# Substitutions in a minibinder against ribosomal protein uS8

Target, bacterial small ribosomal subunit protein uS8: MVQDTISDLFIRLKNASHARLERVEGIPYGKYQEEILKVLVREGYIKGYEIEEKEGKKYLSVQLKFGPGKQPVLNEVRLISVPSRRIYAKKNDIPKVMNGLGIAILTTSAGVLSDAEARQKGVGGQIICYVW

Starting 93-residue binder: GEKEKEKKEFELYIILNRLLNAAIRMAEESKELSKQLKKLMKKYFENYDDVTEELLENPELMEKFVEDFEEIFGGGEEFKEFKKYYKEWKKSQ

Backbone model:
């Protein structure tokens, strides 16, 4: 149940974005979640993130991003691969999300990458989610 | 209407940011593109904190920037996507 930490991460980010909150705190740290946040930073979906330590445990905090009219940049997330069903894309078959308005995030042999980064590096991988 | 203009502006904001990120990634792979991108950015901006916002707020600056940008990066898929949204945004101005 608590094993679905990626879903929890995105639920928190999405809800906060829709509520127009600038910051989300108290996300339990995980290396996989951090790698996803790095992609979101590189693609401009969040402003940044920080690692905070309280009582010997690490937490992530995220600075959210808004465009013109205070519209959330991180608007929706669709989880694609789950433990029971993994969806892969070959290097030449990586999908374009929302006609370029969104991104895919993949696990690849070269790390956790966006669709654009995976295409540039010439690698395919398992699609984690779409973000738009 | 005002809502349609806001939608087109937001879409252009997203796509323009993605275009600039793509140019940065291409420049990481090429010393020549890195030089050209640096020259382009210095020509139009003193700092790079709010490039997309400045361009959206100044249509004349945007047009000059896009012309120069196209000379360097015009062959890529990201620029083709950008042009679709840019045309719609220009019509709404």
């Amino acid at each position: 149940m608590v094993q679905d930490t990626i879903s929890d991460l995105f639920i928190r980010l999405k809800n906060a974005s829709h509520a127009r909150l600038e910051r989300v705190e108290g996300i339990p740290y995980g290396k996989y979640q951090e790698e996803i946040l790095k992609v979101l930073v590189r693609e401009g979906y969040i402003k940044g993130y920080e690692i905070e330590e309280k009582e010997g445990k690490k937490y992530l905090s995220v600075q959210l991003k808004f465009g013109p009219g205070k519209q959330p940049v991180l608007n929706e997330v669709r989880l694609i691969s789950v433990p029971s069903r993994r969806i892969y894309a070959k290097k030449n078959d990586i999908p374009k999300v929302m006609n370029g308005l969104g991104i895919a995030i993949l696990t690849t042999s070269a790390g956790v990458l966006s669709d654009a980064e995976a295409r540039q590096k010439g690698v395919g991988g398992q699609i984690i989610c779409y973000v738009w | 209407g005002e809502k349609e203009k806001e939608k087109k502006e937001f879409e252009l904001y997203i796509i323009l940011n993605r275009l600039l990120n793509a140019a940065i990634r291409m420049a990481e792979e090429s010393k020549e593109l890195s030089k050209q991108l640096k020259k382009l950015m210095k020509k139009y901006f003193e700092n790079y904190d709010d490039v997309t916002e400045e361009l959206l707020e100044n249509p004349e600056l945007m047009e000059k920037f896009v012309e120069d940008f196209e000379e360097i990066f015009g062959g890529g898929e990201e620029f083709k996507e950008f042009k679709k949204y840019y045309k719609e945004w220009k019509k709404s101005q």

The target's site combines nonpolar Pro68, Val73 and Leu101, exposed loop backbone, and charged Glu43, Lys65 and Lys96. The binder meets it with helices 1 and 5.

All structures and effects on binding here are computed, not measured. Each variant is built on, and compared with, the template: the best design so far.

## Aspartate in place of Phe10

Binder Phe10, in helix 1, rests against target Gly67, Gln71 and Pro72. Given aspartate here, the binder will likely bind far worse. No reliable placement emerges, perhaps because a short, charged group cannot cover this uncharged surface.

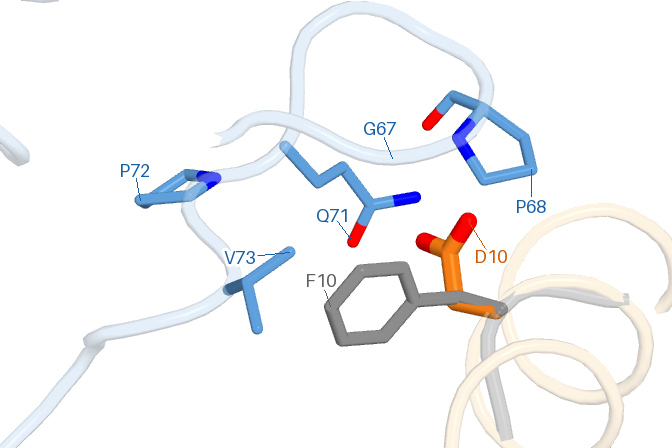
Aspartate (orange) in place of Phe10 (gray), overlaid on the template's pose, with target Gly67, Gln71 and Pro72 (blue). In every panel, a dashed line is a polar contact in that particular model; the text follows the consensus of the predictions, so the two can differ.

## Arginine in place of Glu11, tyrosine in place of Ile15

Both original helix 1 residues touch target Leu101, and the isoleucine also meets Gly100. Predicted status: affinity greatly diminished. The binding position becomes uncertain; either larger side chain might crowd the loop.

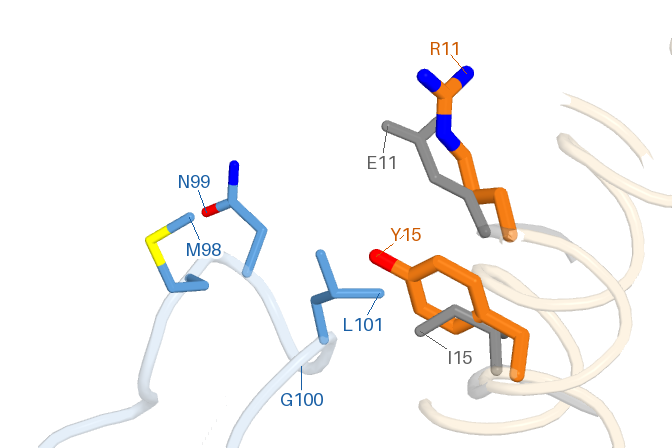
Binder Arg11 and Tyr15 with target Gly100 and Leu101.

## Alanine in place of Glu9, leucine in place of Ile14, aspartate in place of Asn58

Binder Glu9 touches target Pro68, and Ile14 meets target Val73 and Leu101; Asn58, in a binder loop, makes no lasting contact. With these substitutions, the binder may well bind less avidly in the model. Alanine only grazes the proline and leucine loses the valine, so thinner packing is a plausible cause.

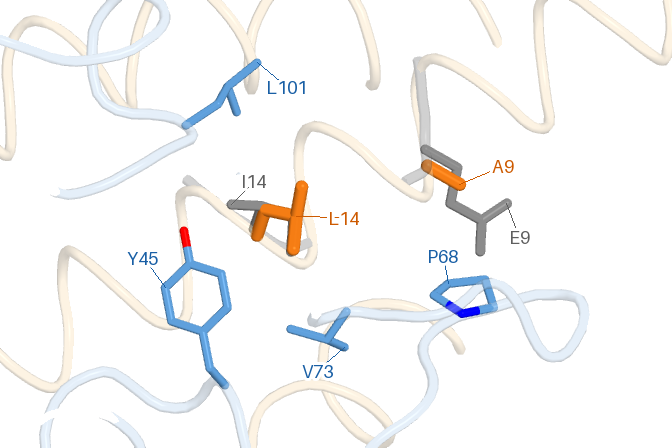
Binder Ala9 and Leu14 with target Pro68, Val73 and Leu101.

## Leucine in place of Phe10, aspartate in place of Glu81

Binder Phe10 covers target Gly67, Gln71 and Pro72, while Glu81, in helix 5, pairs with target Lys96. The computed call: about the same, so the template stays. Leucine keeps only the glutamine contact, and aspartate preserves the salt bridge. Retaining nonpolar character and charge, respectively, seems enough here.

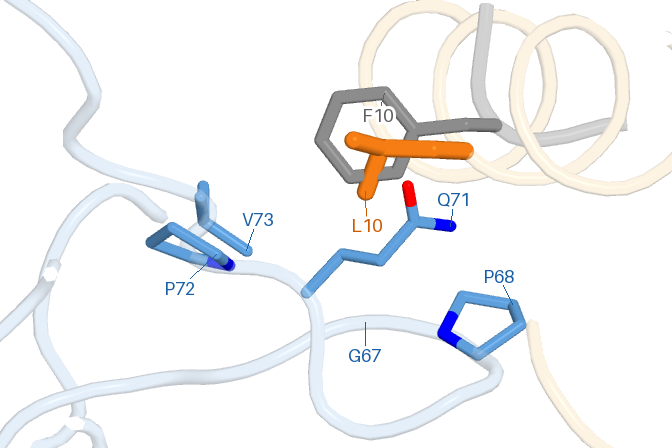
Binder Leu10 with target Gly67, Gln71 and Pro72.

## Isoleucine in place of Phe10, valine in place of Ile14, alanine in place of Glu29

Along binder helix 1, Phe10 and Ile14 cover the target patch from Gly67 across to Leu101, while Glu29 brushes target Gln120. On this prediction, the substitutions would make binding much weaker. No dependable pose remains. Shrinking two neighbouring nonpolar residues may undermine packing, though neither change is isolated.

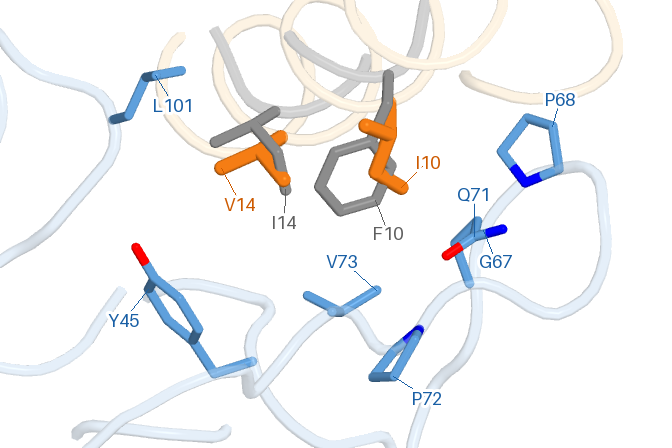
Binder Ile10 and Val14 with target Gln71, Val73 and Leu101.

## Tyrosine in place of Phe10, isoleucine in place of Tyr85

Binder Phe10 lies against the target around Gln71. Tyr85, in helix 5, touches target Leu101 and hydrogen-bonds to the backbone of target Asn99. Given both substitutions, the binder is expected to bind far worse. Its placement is unresolved. Isoleucine cannot supply that hydrogen bond, and the new hydroxyl at position 10 may also fit poorly.

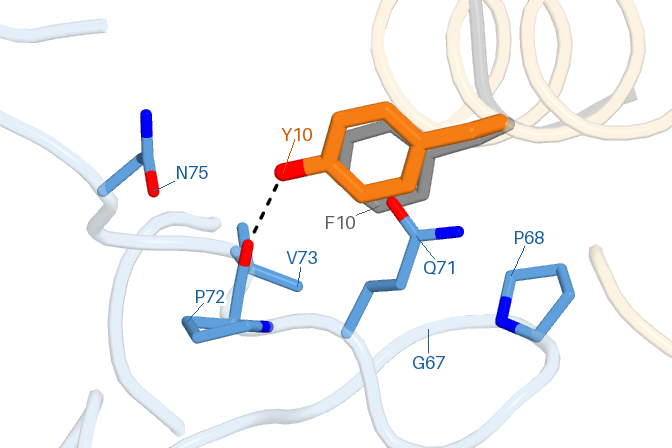
Binder Tyr10 with target Gly67, Gln71 and Pro72.

## Tryptophan in place of Tyr13, tyrosine in place of Arg25

In helix 1, Tyr13 leans on target Gly67 and Pro68, while Arg25 pairs with target Glu43 and contacts Gln120. Predicted status: affinity sharply reduced. No convincing complex forms, possibly because of the larger ring, the lost positive charge, or both.

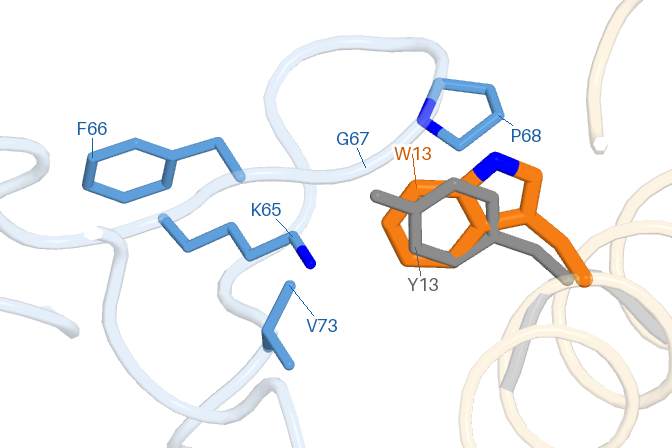
Binder Trp13 with target Phe66, Gly67 and Pro68.

## Histidine in place of Asn21

Binder Asn21, in helix 1, only skims target Arg42, Glu43 and Gly44. With histidine, the modelled binder may well bind more avidly. The ring settles against all three, and binder Tyr13 and Asn17 gain hydrogen bonds to target backbone. This closer fit apparently outweighs lost contacts with target Asp115 and Gln120. The variant becomes the template.

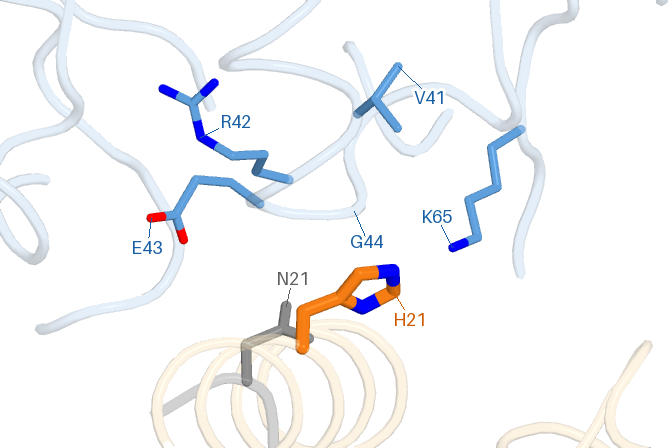
Binder His21 with target Arg42, Glu43 and Gly44.

## Aspartate in place of both Asn17 and Glu81

Binder Asn17 hydrogen-bonds to the target's Lys65 and Gly44 backbone; Glu81 pairs with target Lys96. The computed call: better, and both substitutions enter the template. Asp17 forms a salt bridge with target Lys65, while Asp81 keeps the existing one. The new charge pair is the likelier cause, although this variant cannot separate the two.

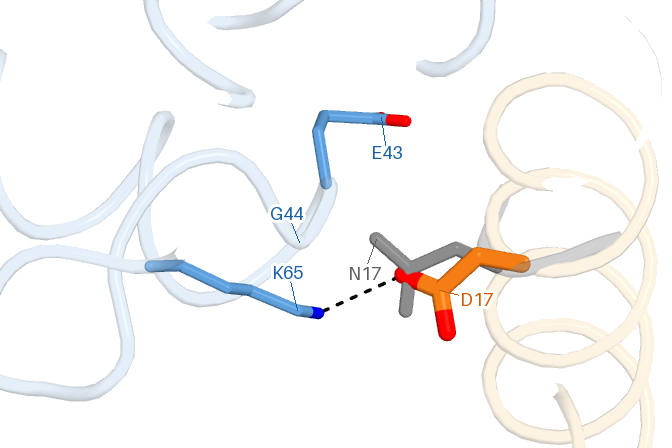
Binder Asp17 with target Gly44 and Lys65.

## Valine in place of Ile15, alanine in place of Leu19, leucine in place of His21

Binder Ile15 touches target Gly100 and Leu101, Leu19 has no stable target partner, and His21 covers target Arg42 through Gly44. On this prediction, the substitutions would make binding stronger. Valine and leucine make only light contact, but binder Arg25 gains a hydrogen bond to the target's Arg42 backbone and a salt bridge with its Glu117. Helix 1 may seat more favorably. All three substitutions carry forward.

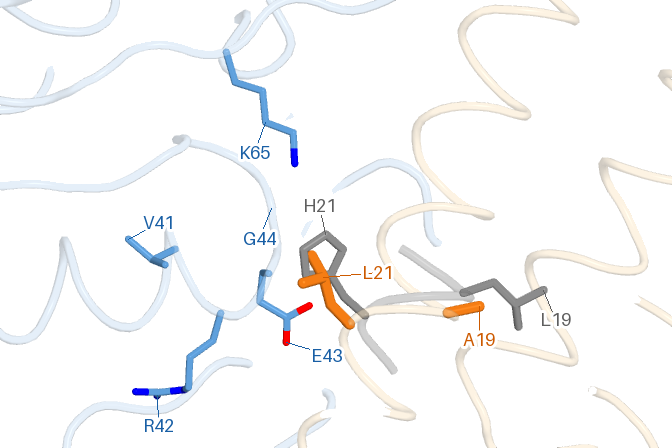
Binder Ala19 and Leu21 with target Val41 through Gly44.

## Histidine in place of Tyr44

Binder Tyr44, in helix 2, makes no lasting target contact. Given histidine, the binder will likely bind no differently, and the template stays. Histidine also lacks a target partner, which probably explains the neutral prediction.

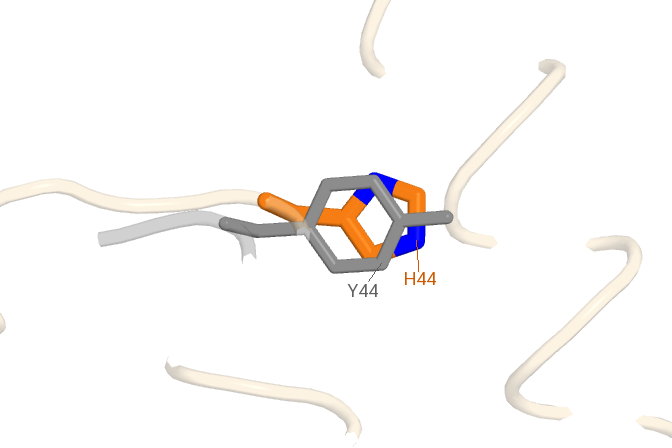
Binder His44, with no target residue close enough to draw.

## Aspartate in place of Arg18, methionine in place of Leu21, asparagine in place of Asp81

Binder Arg18 pairs with target Glu43 and hydrogen-bonds to the target backbone at Gly100 and Gly102. Leu21 skims target Val41 through Gly44, and Asp81 pairs with target Lys96. Predicted status: affinity greatly diminished. No trustworthy pose results. Charge reversal beside the glutamate is a likely contributor, but the other substitutions may share the cost.

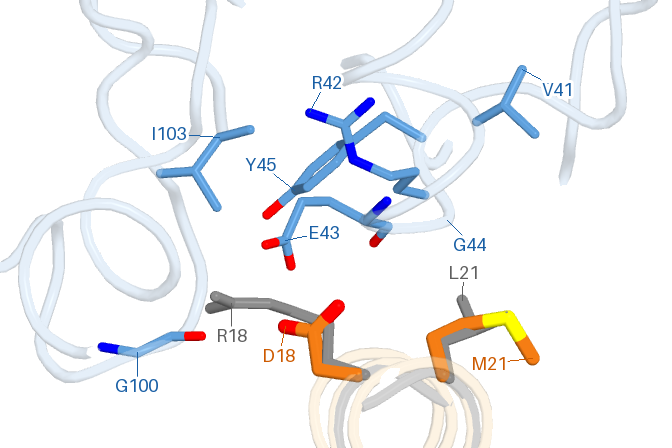
Binder Asp18 and Met21, overlaid on the template's pose, with target Glu43 and Gly100.

## Histidine in place of Tyr44, glutamine in place of Glu78

Binder Tyr44 lies outside the interface, while Glu78, in helix 5, sits near the like charge of target Glu43. With both substitutions, the modelled binder may well bind much as before. Glutamine grazes target Ala116, and removing the charge seems to matter little. Neither substitution is kept.

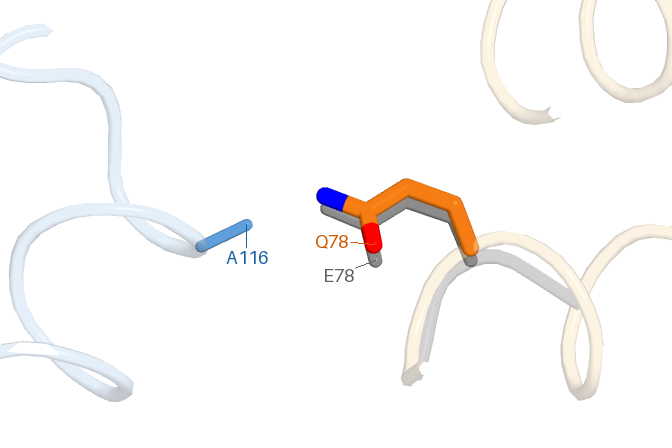
Binder Gln78 with target Ala116.

## Glutamine in place of both Leu21 and Glu77, tyrosine in place of Asp81

Binder Leu21 brushes target Val41 through Gly44. In helix 5, Glu77 forms salt bridges with target Lys96 and Arg119, and Asp81 shares that lysine. The computed call: far worse. Gln21 makes faint contact, and Gln77 and Tyr81 still reach the lysine. Their neutral contacts probably cannot replace the salt bridges, though binder Arg25 also loses interactions.

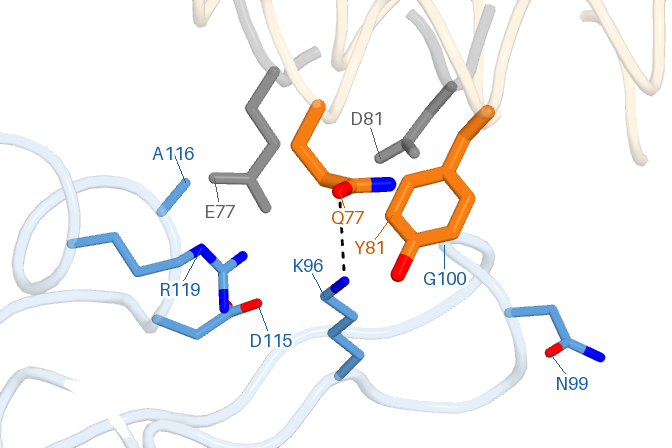
Binder Gln77 and Tyr81 with target Lys96, Asn99 and Arg119.

## Methionine in place of both Glu9 and Ile14, tyrosine in place of Asp17

Binder Glu9 touches target Pro68, Ile14 meets target Val73 and Leu101, and Asp17 pairs with target Lys65. On this prediction, the substitutions would make binding much weaker. The binder finds no reliable position, perhaps through both disturbed packing and a lost charge pair.

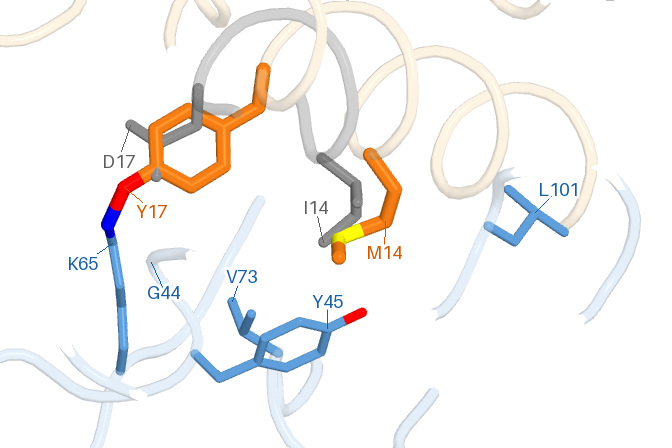
Binder Met14 and Tyr17 with target Lys65, Val73 and Leu101.

## Glutamine in place of Asp17

Binder Asp17 forms a salt bridge with target Lys65. Given glutamine, the binder is expected to bind worse. The amide hydrogen-bonds to that lysine and the target's Gly44 backbone, suggesting that neutral bonds are worth less here than charge.

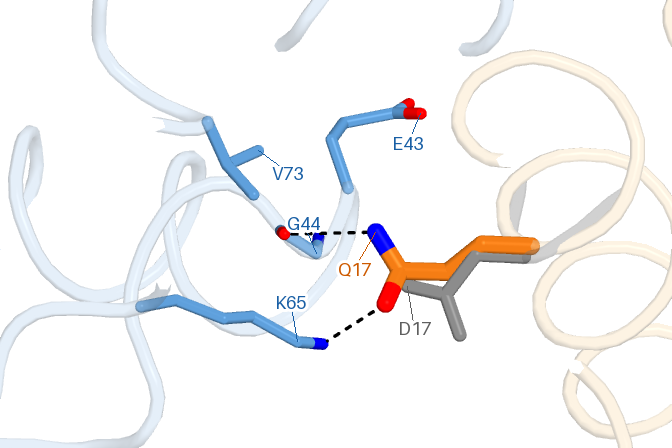
Binder Gln17 with target Gly44 and Lys65.

## Phenylalanine in place of Asp17

Again the residue replaced is the binder's partner for target Lys65. Predicted status: affinity sharply reduced. The ring lies against target Gly44 and Lys65, while binder Arg18 loses its bonds to target Glu43 and Gly102. Phenylalanine offers neither charge nor side-chain hydrogen bonds, and its bulk may disturb its neighbour.

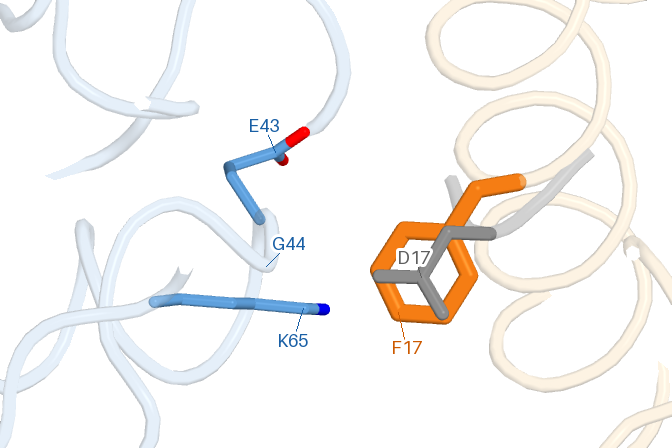
Binder Phe17 with target Glu43, Gly44 and Lys65.

## The resulting design and what uS8 wants

The best design carries Val15, Asp17, Ala19, Leu21 and Asp81, and is predicted to bind far better than the start: GEKEKEKKEFELYIVLDRALLAAIRMAEESKELSKQLKKLMKKYFENYDDVTEELLENPELMEKFVEDFEEIFGGGEEFKDFKKYYKEWKKSQ

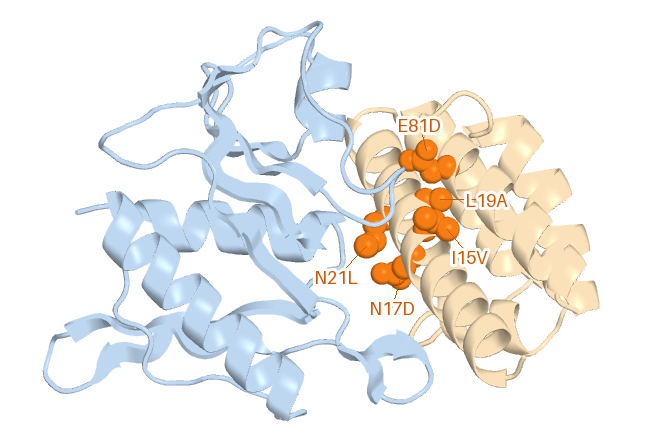
The final complex, with the target pale blue, the binder pale orange and substituted side chains as orange spheres.

On binder helix 1, the predictions favor nonpolar and aromatic packing by Phe10, Tyr13 and Ile14 across the target's Gly67, Pro68, Val73 and Leu101. Further along, they favor an acid at 17 for target Lys65, and arginines at 18 and 25 for target acids and backbone. Position 21 suits histidine, or leucine together with Val15 and Ala19. On helix 5, they favor acids at 77 and 81 around target Lys96, with Tyr85 reaching the target's Asn99 backbone. Several of these preferences rest on combined substitutions.

The clearest things to avoid are aspartate at binder position 10 and loss of the negative charge at 17. Reshaping Ile14, replacing the arginines or neutralizing acids 77 and 81 also looks risky.